# A nanobody against the glycine cleavage system H protein

The nanobody covered a patch of bacterial glycine cleavage system H protein where short strands and a connecting loop bring together acidic side chains, exposed valines, a tyrosine and a lysine.

Target sequence: MNFPENLRYTKDHEWIRVEGDVAIIGITDFAQHELGDIVYVEVETIGQSLEAGSVFGTVEAVKTVSDLYLPLAGTITELNPNLNNNPELVNSDPYGEGWMVKMKLNNVADVDTLMDAAAYQSLVS

Starting nanobody: EVQLVESGGGVVQPGGSLRLSCVASRISSRIKLRAWYRQTPGNQRDWLATITRNDKTFYADSVKGRFTVSRDNAKNTVYLQMNSLRPEDTALYYCRDLKDKYWGQGTLVTVSS

Co-folded model of the target and the binder:
């Protein structure tokens, strides 16, 4: 399993990459492996301001559907446009082209409350 | 309350065919992501097939080529066409709404000579 050190992680297997007050969110390599082939990513929350831990969407796989939980409070600004036609990018490149949403963070310092790669690796190992 | 109702089970000889149906009991339910499972006594439910909102279909290796999942949105119904049935296909067959995580009560299929 791959655990990029420049990311923060949640117990619900989301990752977050912070770039200023903007963040990019996806699911981890562990999560995509556990879910299997991804067939659809549903996000109906574009433009909404949500609290940390809120469900912001769902990921649909061949055998299961899982909720997506927002790592930090903020406003969802964009769904990855490539996922409409190529949801398998979530499986093949979960930390890169398989990213799911962008958001504007309410408080960037809250990123320090999330797990680093070592803590997340311990959770899933 | 939404309930899924499976039907079409029965007794069939090896090599025979059956078509199972899965219908939501409330008309307001739409088929989005529906799957078929089966269970033999003492075992976990085994995934068999899934149909997506866009009619893409996926199958377990054990049934690929023999089973076909389909749907009729006007009837709010998902089907499982089972061909070339074998004694090991004997099981209780369940339908599941994967989006809302509902199960049906099951329909029994027995394949015996």
């Amino acid at each position: 399993m791959n655990f990029p050190e420049n990311l923060r992680y949640t117990k619900d297997h989301e990752w977050i990459r912070v770039e200023g007050d903007v963040a990019i969110i996806g699911i981890t390599d562990f999560a995509q492996h556990e879910l299997g082939d991804i067939v659809y990513v549903e996000v109906e929350t574009i433009g909404q301001s949500l609290e940390a831990g809120s469900v912001f969407g769902t990921v649909e796989a061949v055998k299961t559907v899982s909720d997506l939980y927002l790592p930090l409070a903020g406003t969802i600004t964009e769904l990855n446009p490539n996922l409409n036609n190529n949801p398998e990018l979530v499986n093949s490149d979960p930390y890169g082209e398989g990213w799911m949403v962008k958001m504007k963070l309410n408080n960037v310092a809250d990123v320090d409350t999330l797990m680093d790669a070592a803590a997340y690796q311990s959770l899933v190992s | 309350e939404v309930q899924l109702v499976e039907s079409g089970g029965g007794v069939v000889q090896p090599g025979g065919s059956l078509r199972l149906s899965c219908v939501a009991s409330r008309i307001s339910s739409r088929i989005k992501l529906r799957a078929w499972y089966r269970q033999t006594p003492g075992n976990q439910r085994d995934w068999l097939a899934t149909i997506t909102r866009n009619d893409k279909t996926f199958y377990a290796d054990s049934v690929k080529g023999r089973f076909t999942v389909s749907r009729d949105n006007a009837k709010n119904t998902v089907y499982l066409q089972m061909n070339s049935l074998r004694p090991e296909d004997t099981a209780l067959y369940y339908c599941r709404d994967l989006k809302d995580k509902y199960w049906g009560q099951g329909t029994l299929v027995t394949v015996s000579s």

Numbering is sequential along each chain. On the target, the strands supplied Val39, Tyr40, Glu42, Thr58 and Glu60, and the loop supplied Val62 and Lys63. Each candidate carried changes to the nanobody and was compared with the reference, the best design so far, initially the starting sequence. All structures and binding effects were computed, and only experiments could confirm them.

## Arg53Trp

Arg53 in CDR2 lay against target Tyr40 and formed salt bridges with target Glu42 and Glu60. With tryptophan there, the candidate was predicted to bind worse. No reliable pose emerged, plausibly because an indole can cover a tyrosine but cannot balance acidic charges.

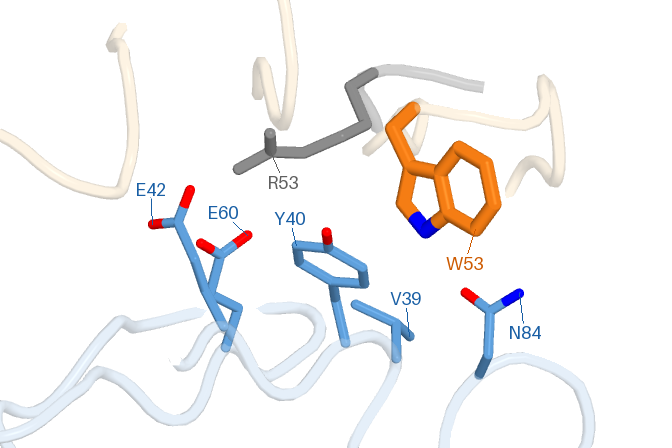
Arg53Trp near target Tyr40, Glu42 and Glu60, with the old side chain gray, the new one orange and target residues blue. Each close-up shows one of several predicted models, with close polar atoms joined by dashes; the discussion ignores those that don't recur across predictions.

## Leu33Phe/Phe58Tyr

Leu33 in CDR1 touched target Glu60, while Phe58 in CDR2 rested on target Val39 and Val62. The pair of changes was predicted to impair binding, and the pose became uncertain. Either the bulkier ring at 33 or the added hydroxyl at 58 could have been responsible.

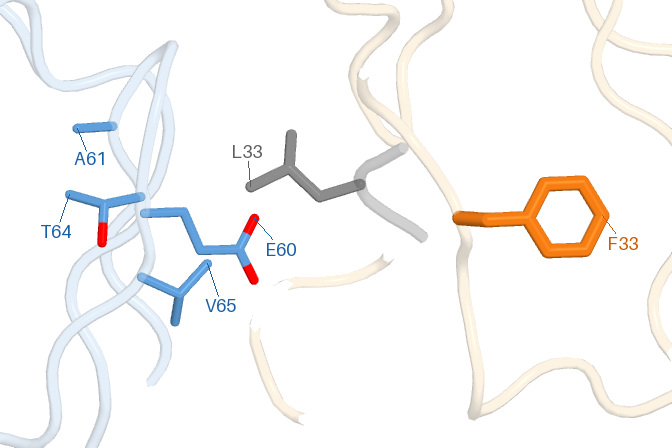
Leu33Phe, laid onto the earlier pose, near target Glu60, Ala61 and Thr64.

## Thr52Pro

Thr52 in CDR2 contacted target Val39. Proline was inferior by the score and gave no dependable pose. Its ring restricts the backbone, which this version of the nanobody may have accommodated poorly.

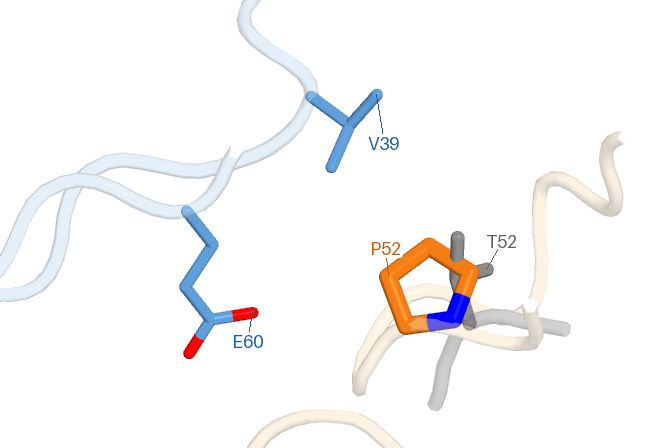
Thr52Pro near target Val39 and Glu60.

## Thr50Trp/Leu98Phe

Thr50 in CDR2 touched target Val62 and hydrogen-bonded to its backbone; Leu98 in CDR3 leaned on target Lys63. Together the changes were predicted to be very harmful. The complex could not be placed with confidence, and crowding of the target loop by either ring was a possible cause.

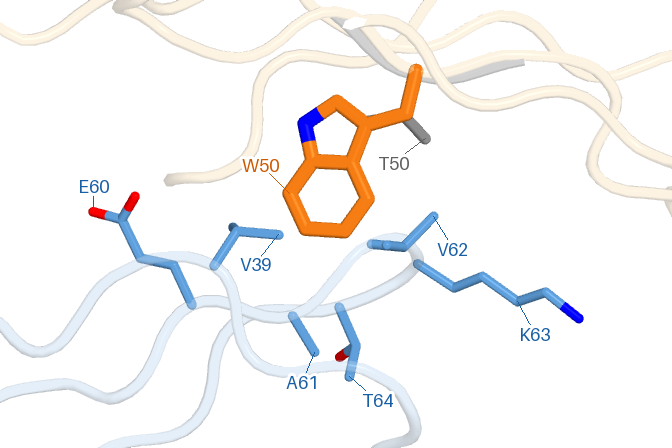
Thr50Trp, laid onto the earlier pose, near target Val62 and Lys63.

## Phe58Leu

Phe58 spanned target Val39 and Val62. The leucine candidate was predicted to bind far worse and lacked a settled pose. Hydrophobicity alone apparently did not suffice, perhaps because covering both valines took a broad, flat ring.

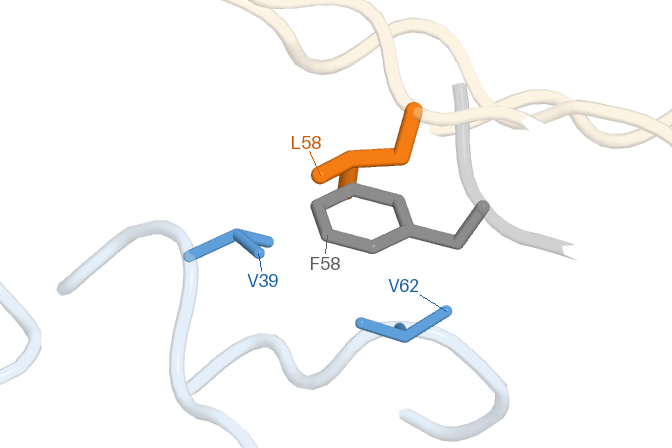
Phe58Leu near target Val39 and Val62.

## Leu98Phe/Lys99Arg

Leu98 touched target Lys63, and neighbouring Lys99 paired with target Glu42 and Glu60 while hydrogen-bonding to target Thr58. This candidate was inferior by the score, with no trustworthy pose. The positive charge was preserved, so shape may have mattered, although the two changes could not be separated.

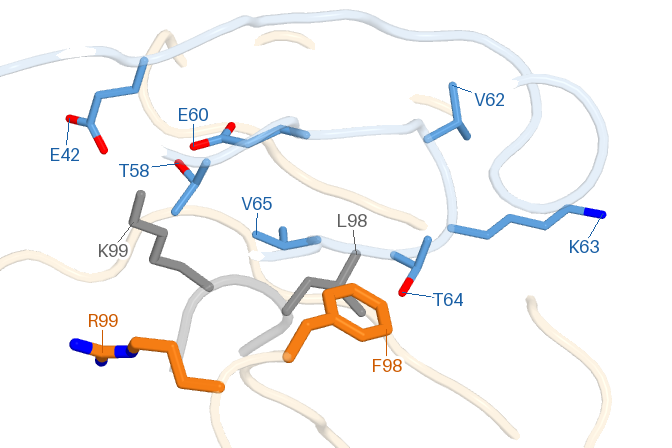
Leu98Phe/Lys99Arg near target Glu42, Thr58, Glu60 and Lys63.

## Leu33Asn/Phe58Ile

Leu33 met target Glu60, and Phe58 covered target Val39 and Val62. Replacing both was predicted to be harmful and left the binding geometry unresolved. Losing the ring could account for this, as with Phe58Leu, but the polar asparagine may also have contributed.

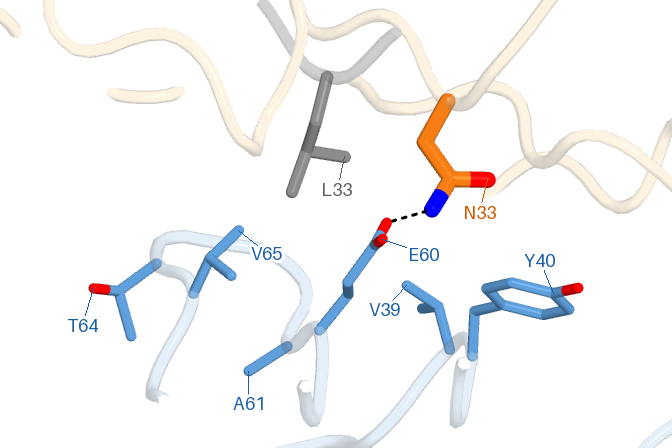
Leu33Asn near target Glu60, Ala61 and Thr64.

## Arg53Phe/Leu98Phe

Arg53 engaged target Tyr40, Glu42 and Glu60, while Leu98 contacted target Lys63. Two phenylalanines were predicted to impair binding severely, and no credible pose was found. Lost salt bridges and added bulk were both plausible causes.

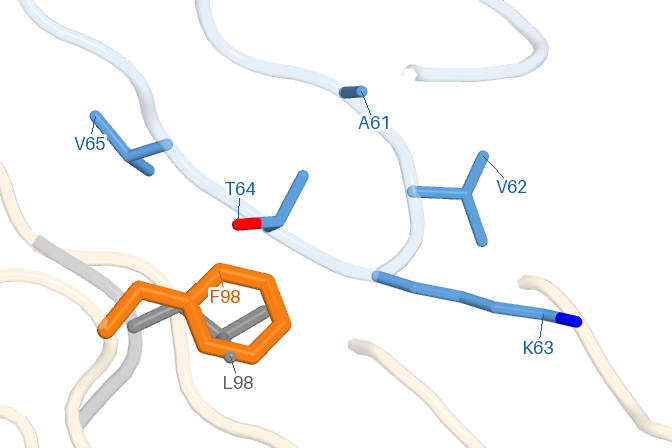
Leu98Phe, laid onto the earlier pose, near target Val62, Lys63 and Thr64.

## Arg53Asp

Arg53 offered a positive charge to target Glu42 and Glu60. Aspartate was predicted to be very harmful. The pose was unreliable, consistent with repulsion between the new carboxylate and the glutamates.

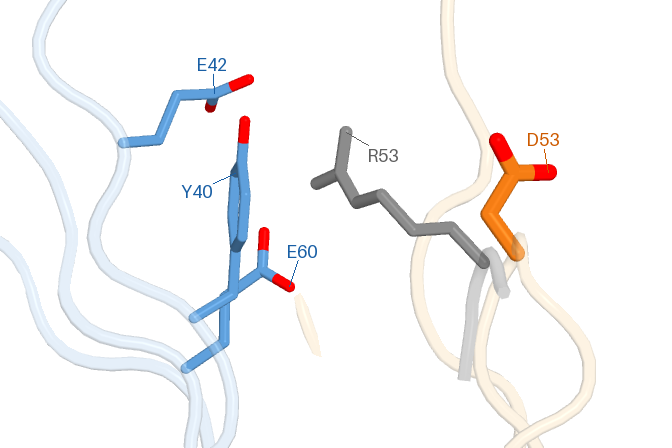
Arg53Asp, laid onto the earlier pose, near target Tyr40, Glu42 and Glu60.

## Arg34Met

Arg34 in CDR1 had no lasting contact with the target. The methionine candidate was predicted to bind far better and became the reference. Met34 also stayed clear of the target; elsewhere, nanobody Lys101 gained a hydrogen bond to the backbone of target Val65, and Arg53 lost its salt bridge to target Glu42.

These shifts did not readily explain the gain. Position 34 usually faces the core of such domains, so a hydrophobic side chain may have supported the binding loops better than a buried charge.

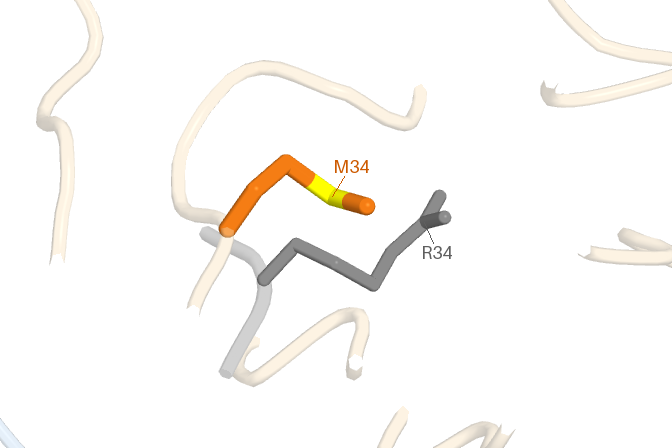
Arg34Met, with no target residue close enough to be drawn.

## Leu33Tyr

In the Met34 reference, Leu33 still lay against target Glu60. Tyrosine was predicted to impair binding. It kept that contact and added hydrogen bonds to the backbone of target Ala61 and Thr64. Nanobody Arg53 regained its salt bridge to target Glu42, while Lys101 lost its bond to target Val65. The contacts gave no clear reason for the decline, and extra hydrogen bonds did not guarantee a better prediction.

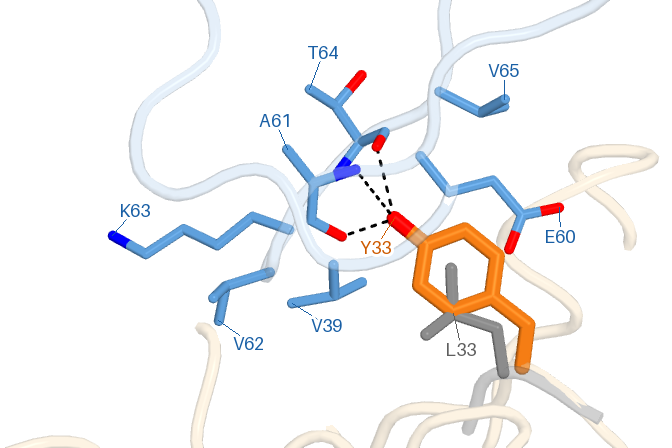
Leu33Tyr near target Glu60, Ala61 and Thr64.

## Phe58Gln

Phe58 provided a nonpolar face for target Val39 and Val62. With glutamine, the candidate was far inferior by the score and had no well-defined pose. A flexible, polar amide was probably a poor partner for the valines.

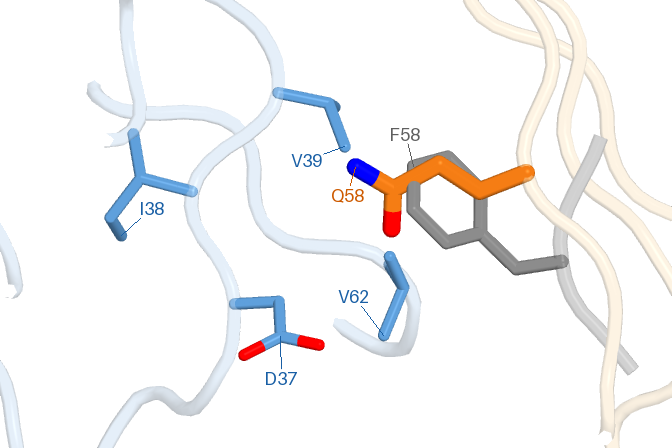
Phe58Gln near target Asp37, Val39 and Val62.

## Leu98Ile

Leu98 rested against target Lys63. Its isomer isoleucine was predicted to improve binding and joined Met34 in the reference. Ile98 touched both Lys63 and Thr64 of the target, and nanobody Lys99 now also packed against target Glu60, although the bond from Lys101 to target Val65 disappeared. Branching closer to the backbone may have fitted this surface more snugly.

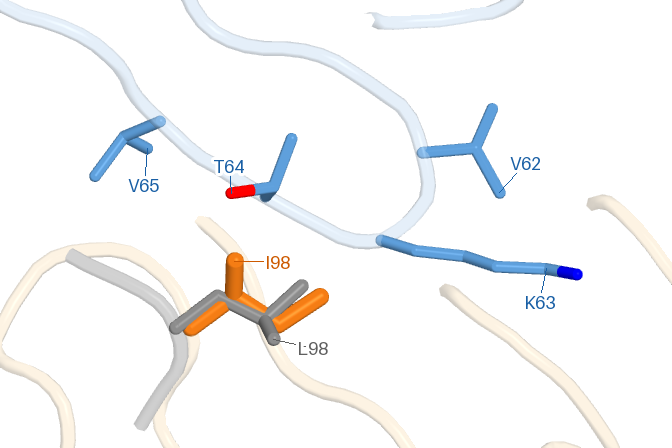
Leu98Ile near target Lys63 and Thr64.

## Thr52Pro with Met34 and Ile98 present

Thr52 still touched target Val39. Here proline was predicted to be harmless, offering no clear gain, and was not retained. Pro52 kept the valine contact. Its earlier cost therefore seemed to depend on the surrounding sequence.

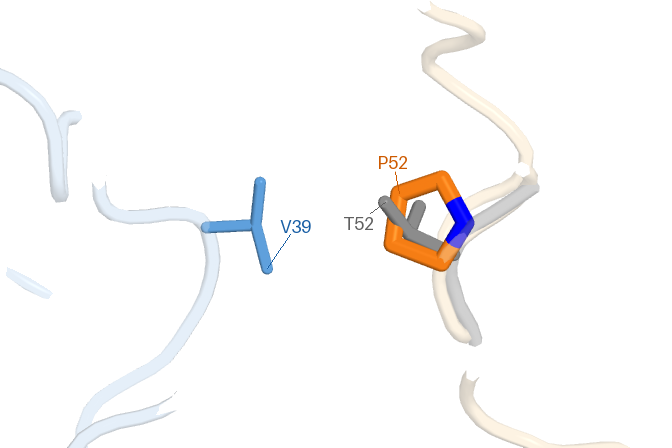
Thr52Pro beside target Val39.

## Ser28Ile

Ser28 in CDR1 made no persistent target contact. Isoleucine left predicted binding about the same, and the reference stood. It did not engage the target either, so its added hydrophobic surface presumably found no partner there.

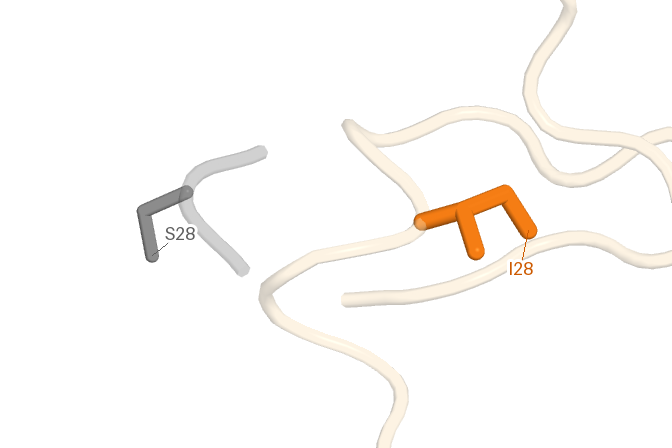
Ser28Ile, with the old binder laid onto the new pose and no target residue close enough to be drawn.

## Arg53Leu

In this reference, Arg53 contacted target Tyr40 and paired with target Glu60. The leucine candidate was predicted to bind far worse, and no convincing pose remained. Like every other replacement tried here, it removed the positive charge, which suggested that nonpolar contact could not substitute for ion pairing.

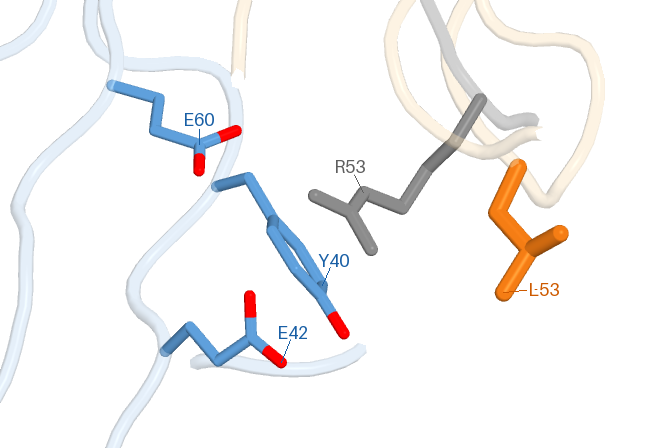
Arg53Leu near target Tyr40, Glu42 and Glu60.

## Arg30Ser/Thr52Pro

Arg30 in CDR1 had no stable target contact, whereas Thr52 touched target Val39. The combination was superior by the score, and both changes entered the reference. Ser30 remained free of the target, and Pro52 kept the valine contact. Proline alone had been neutral on the same background, which pointed to Arg30Ser, by itself or in concert with proline. The contacts did not reveal why.

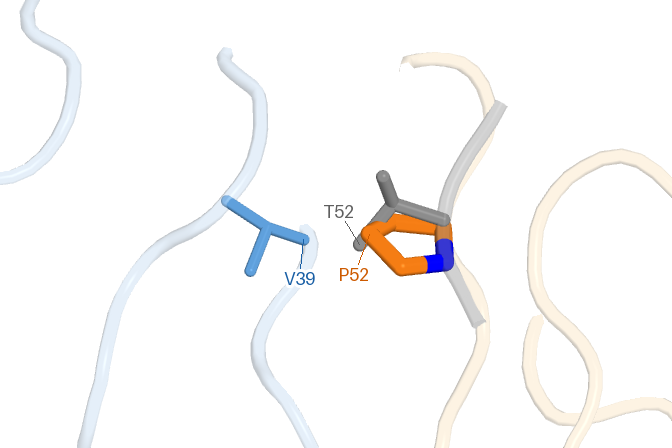
Thr52Pro beside target Val39.

## Ile98Glu

Ile98 lay against target Lys63 and Thr64. Glutamate was predicted to impair binding greatly, leaving the pose in doubt. Although it might have paired with the lysine, the site apparently favored nonpolar contact, and nearby target acids may have opposed another negative charge.

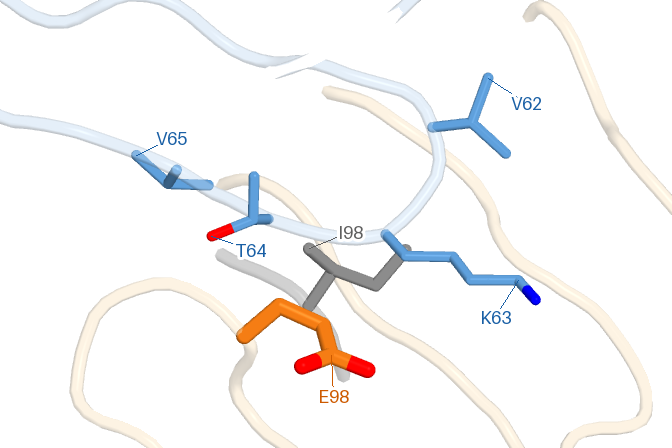
Ile98Glu near target Lys63 and Thr64.

## Phe58Gln with Ser30 and Pro52 present

Phe58 now touched target Asp37 as well as Val39 and Val62. Glutamine was again predicted to be very harmful and was not kept. This time a pose persisted, with Gln58 reaching both valines but not Asp37. Nanobody Lys99 packed against target Val65 in place of Glu60. Reaching the valines was apparently no substitute for covering them with a ring.

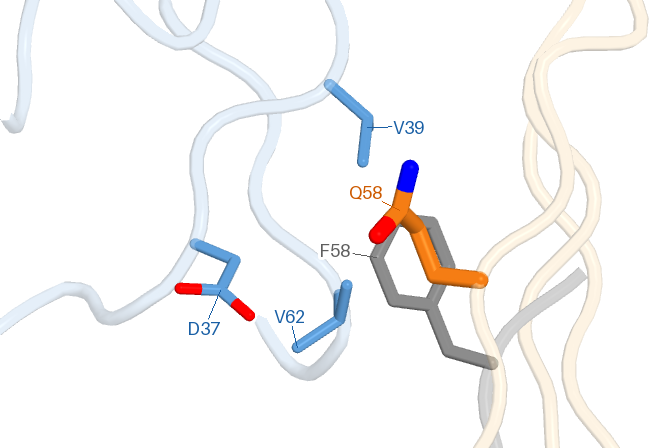
Phe58Gln near target Asp37, Val39 and Val62.

## The resulting design

The best design carried Arg30Ser/Arg34Met/Thr52Pro/Leu98Ile. It was predicted to bind far better than the starting nanobody, with a confidently modelled interface in which Arg53 again paired with both target glutamates.

Final nanobody: EVQLVESGGGVVQPGGSLRLSCVASRISSSIKLMAWYRQTPGNQRDWLATIPRNDKTFYADSVKGRFTVSRDNAKNTVYLQMNSLRPEDTALYYCRDIKDKYWGQGTLVTVSS

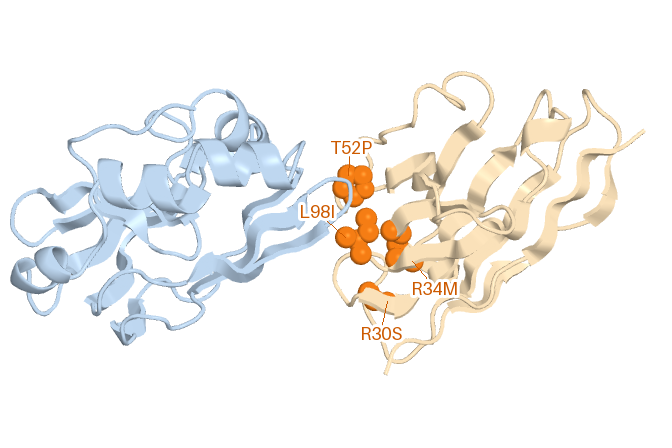
The final complex, with the target pale blue, the nanobody pale orange and the changed side chains as orange spheres.

## What the target favors in a binder

The predictions favored positive charge facing target Glu42 and Glu60, supplied by nanobody Arg53 and Lys99, and a phenylalanine at 58 over target Val39 and Val62. Aliphatic side chains suited the neighbouring sites: isoleucine at 98 against target Lys63 and Thr64, and leucine at 33 against target Glu60.

Nanobody Thr50 bonded to the backbone of target Val62, and framework Trp47 lay against target Val62 and Lys63, though neither was changed alone. Position 52 accepted threonine or, in the later backgrounds, proline. Away from the interface, the predictions strongly favored methionine at 34 and supported serine at 30 alongside Pro52.

They disfavored removing or reversing the charge at 53, giving up the ring at 58, and placing an acid at 98 or tyrosine at 33. Aromatic residues at 50 and 98 also fared poorly, but were tried only alongside other changes.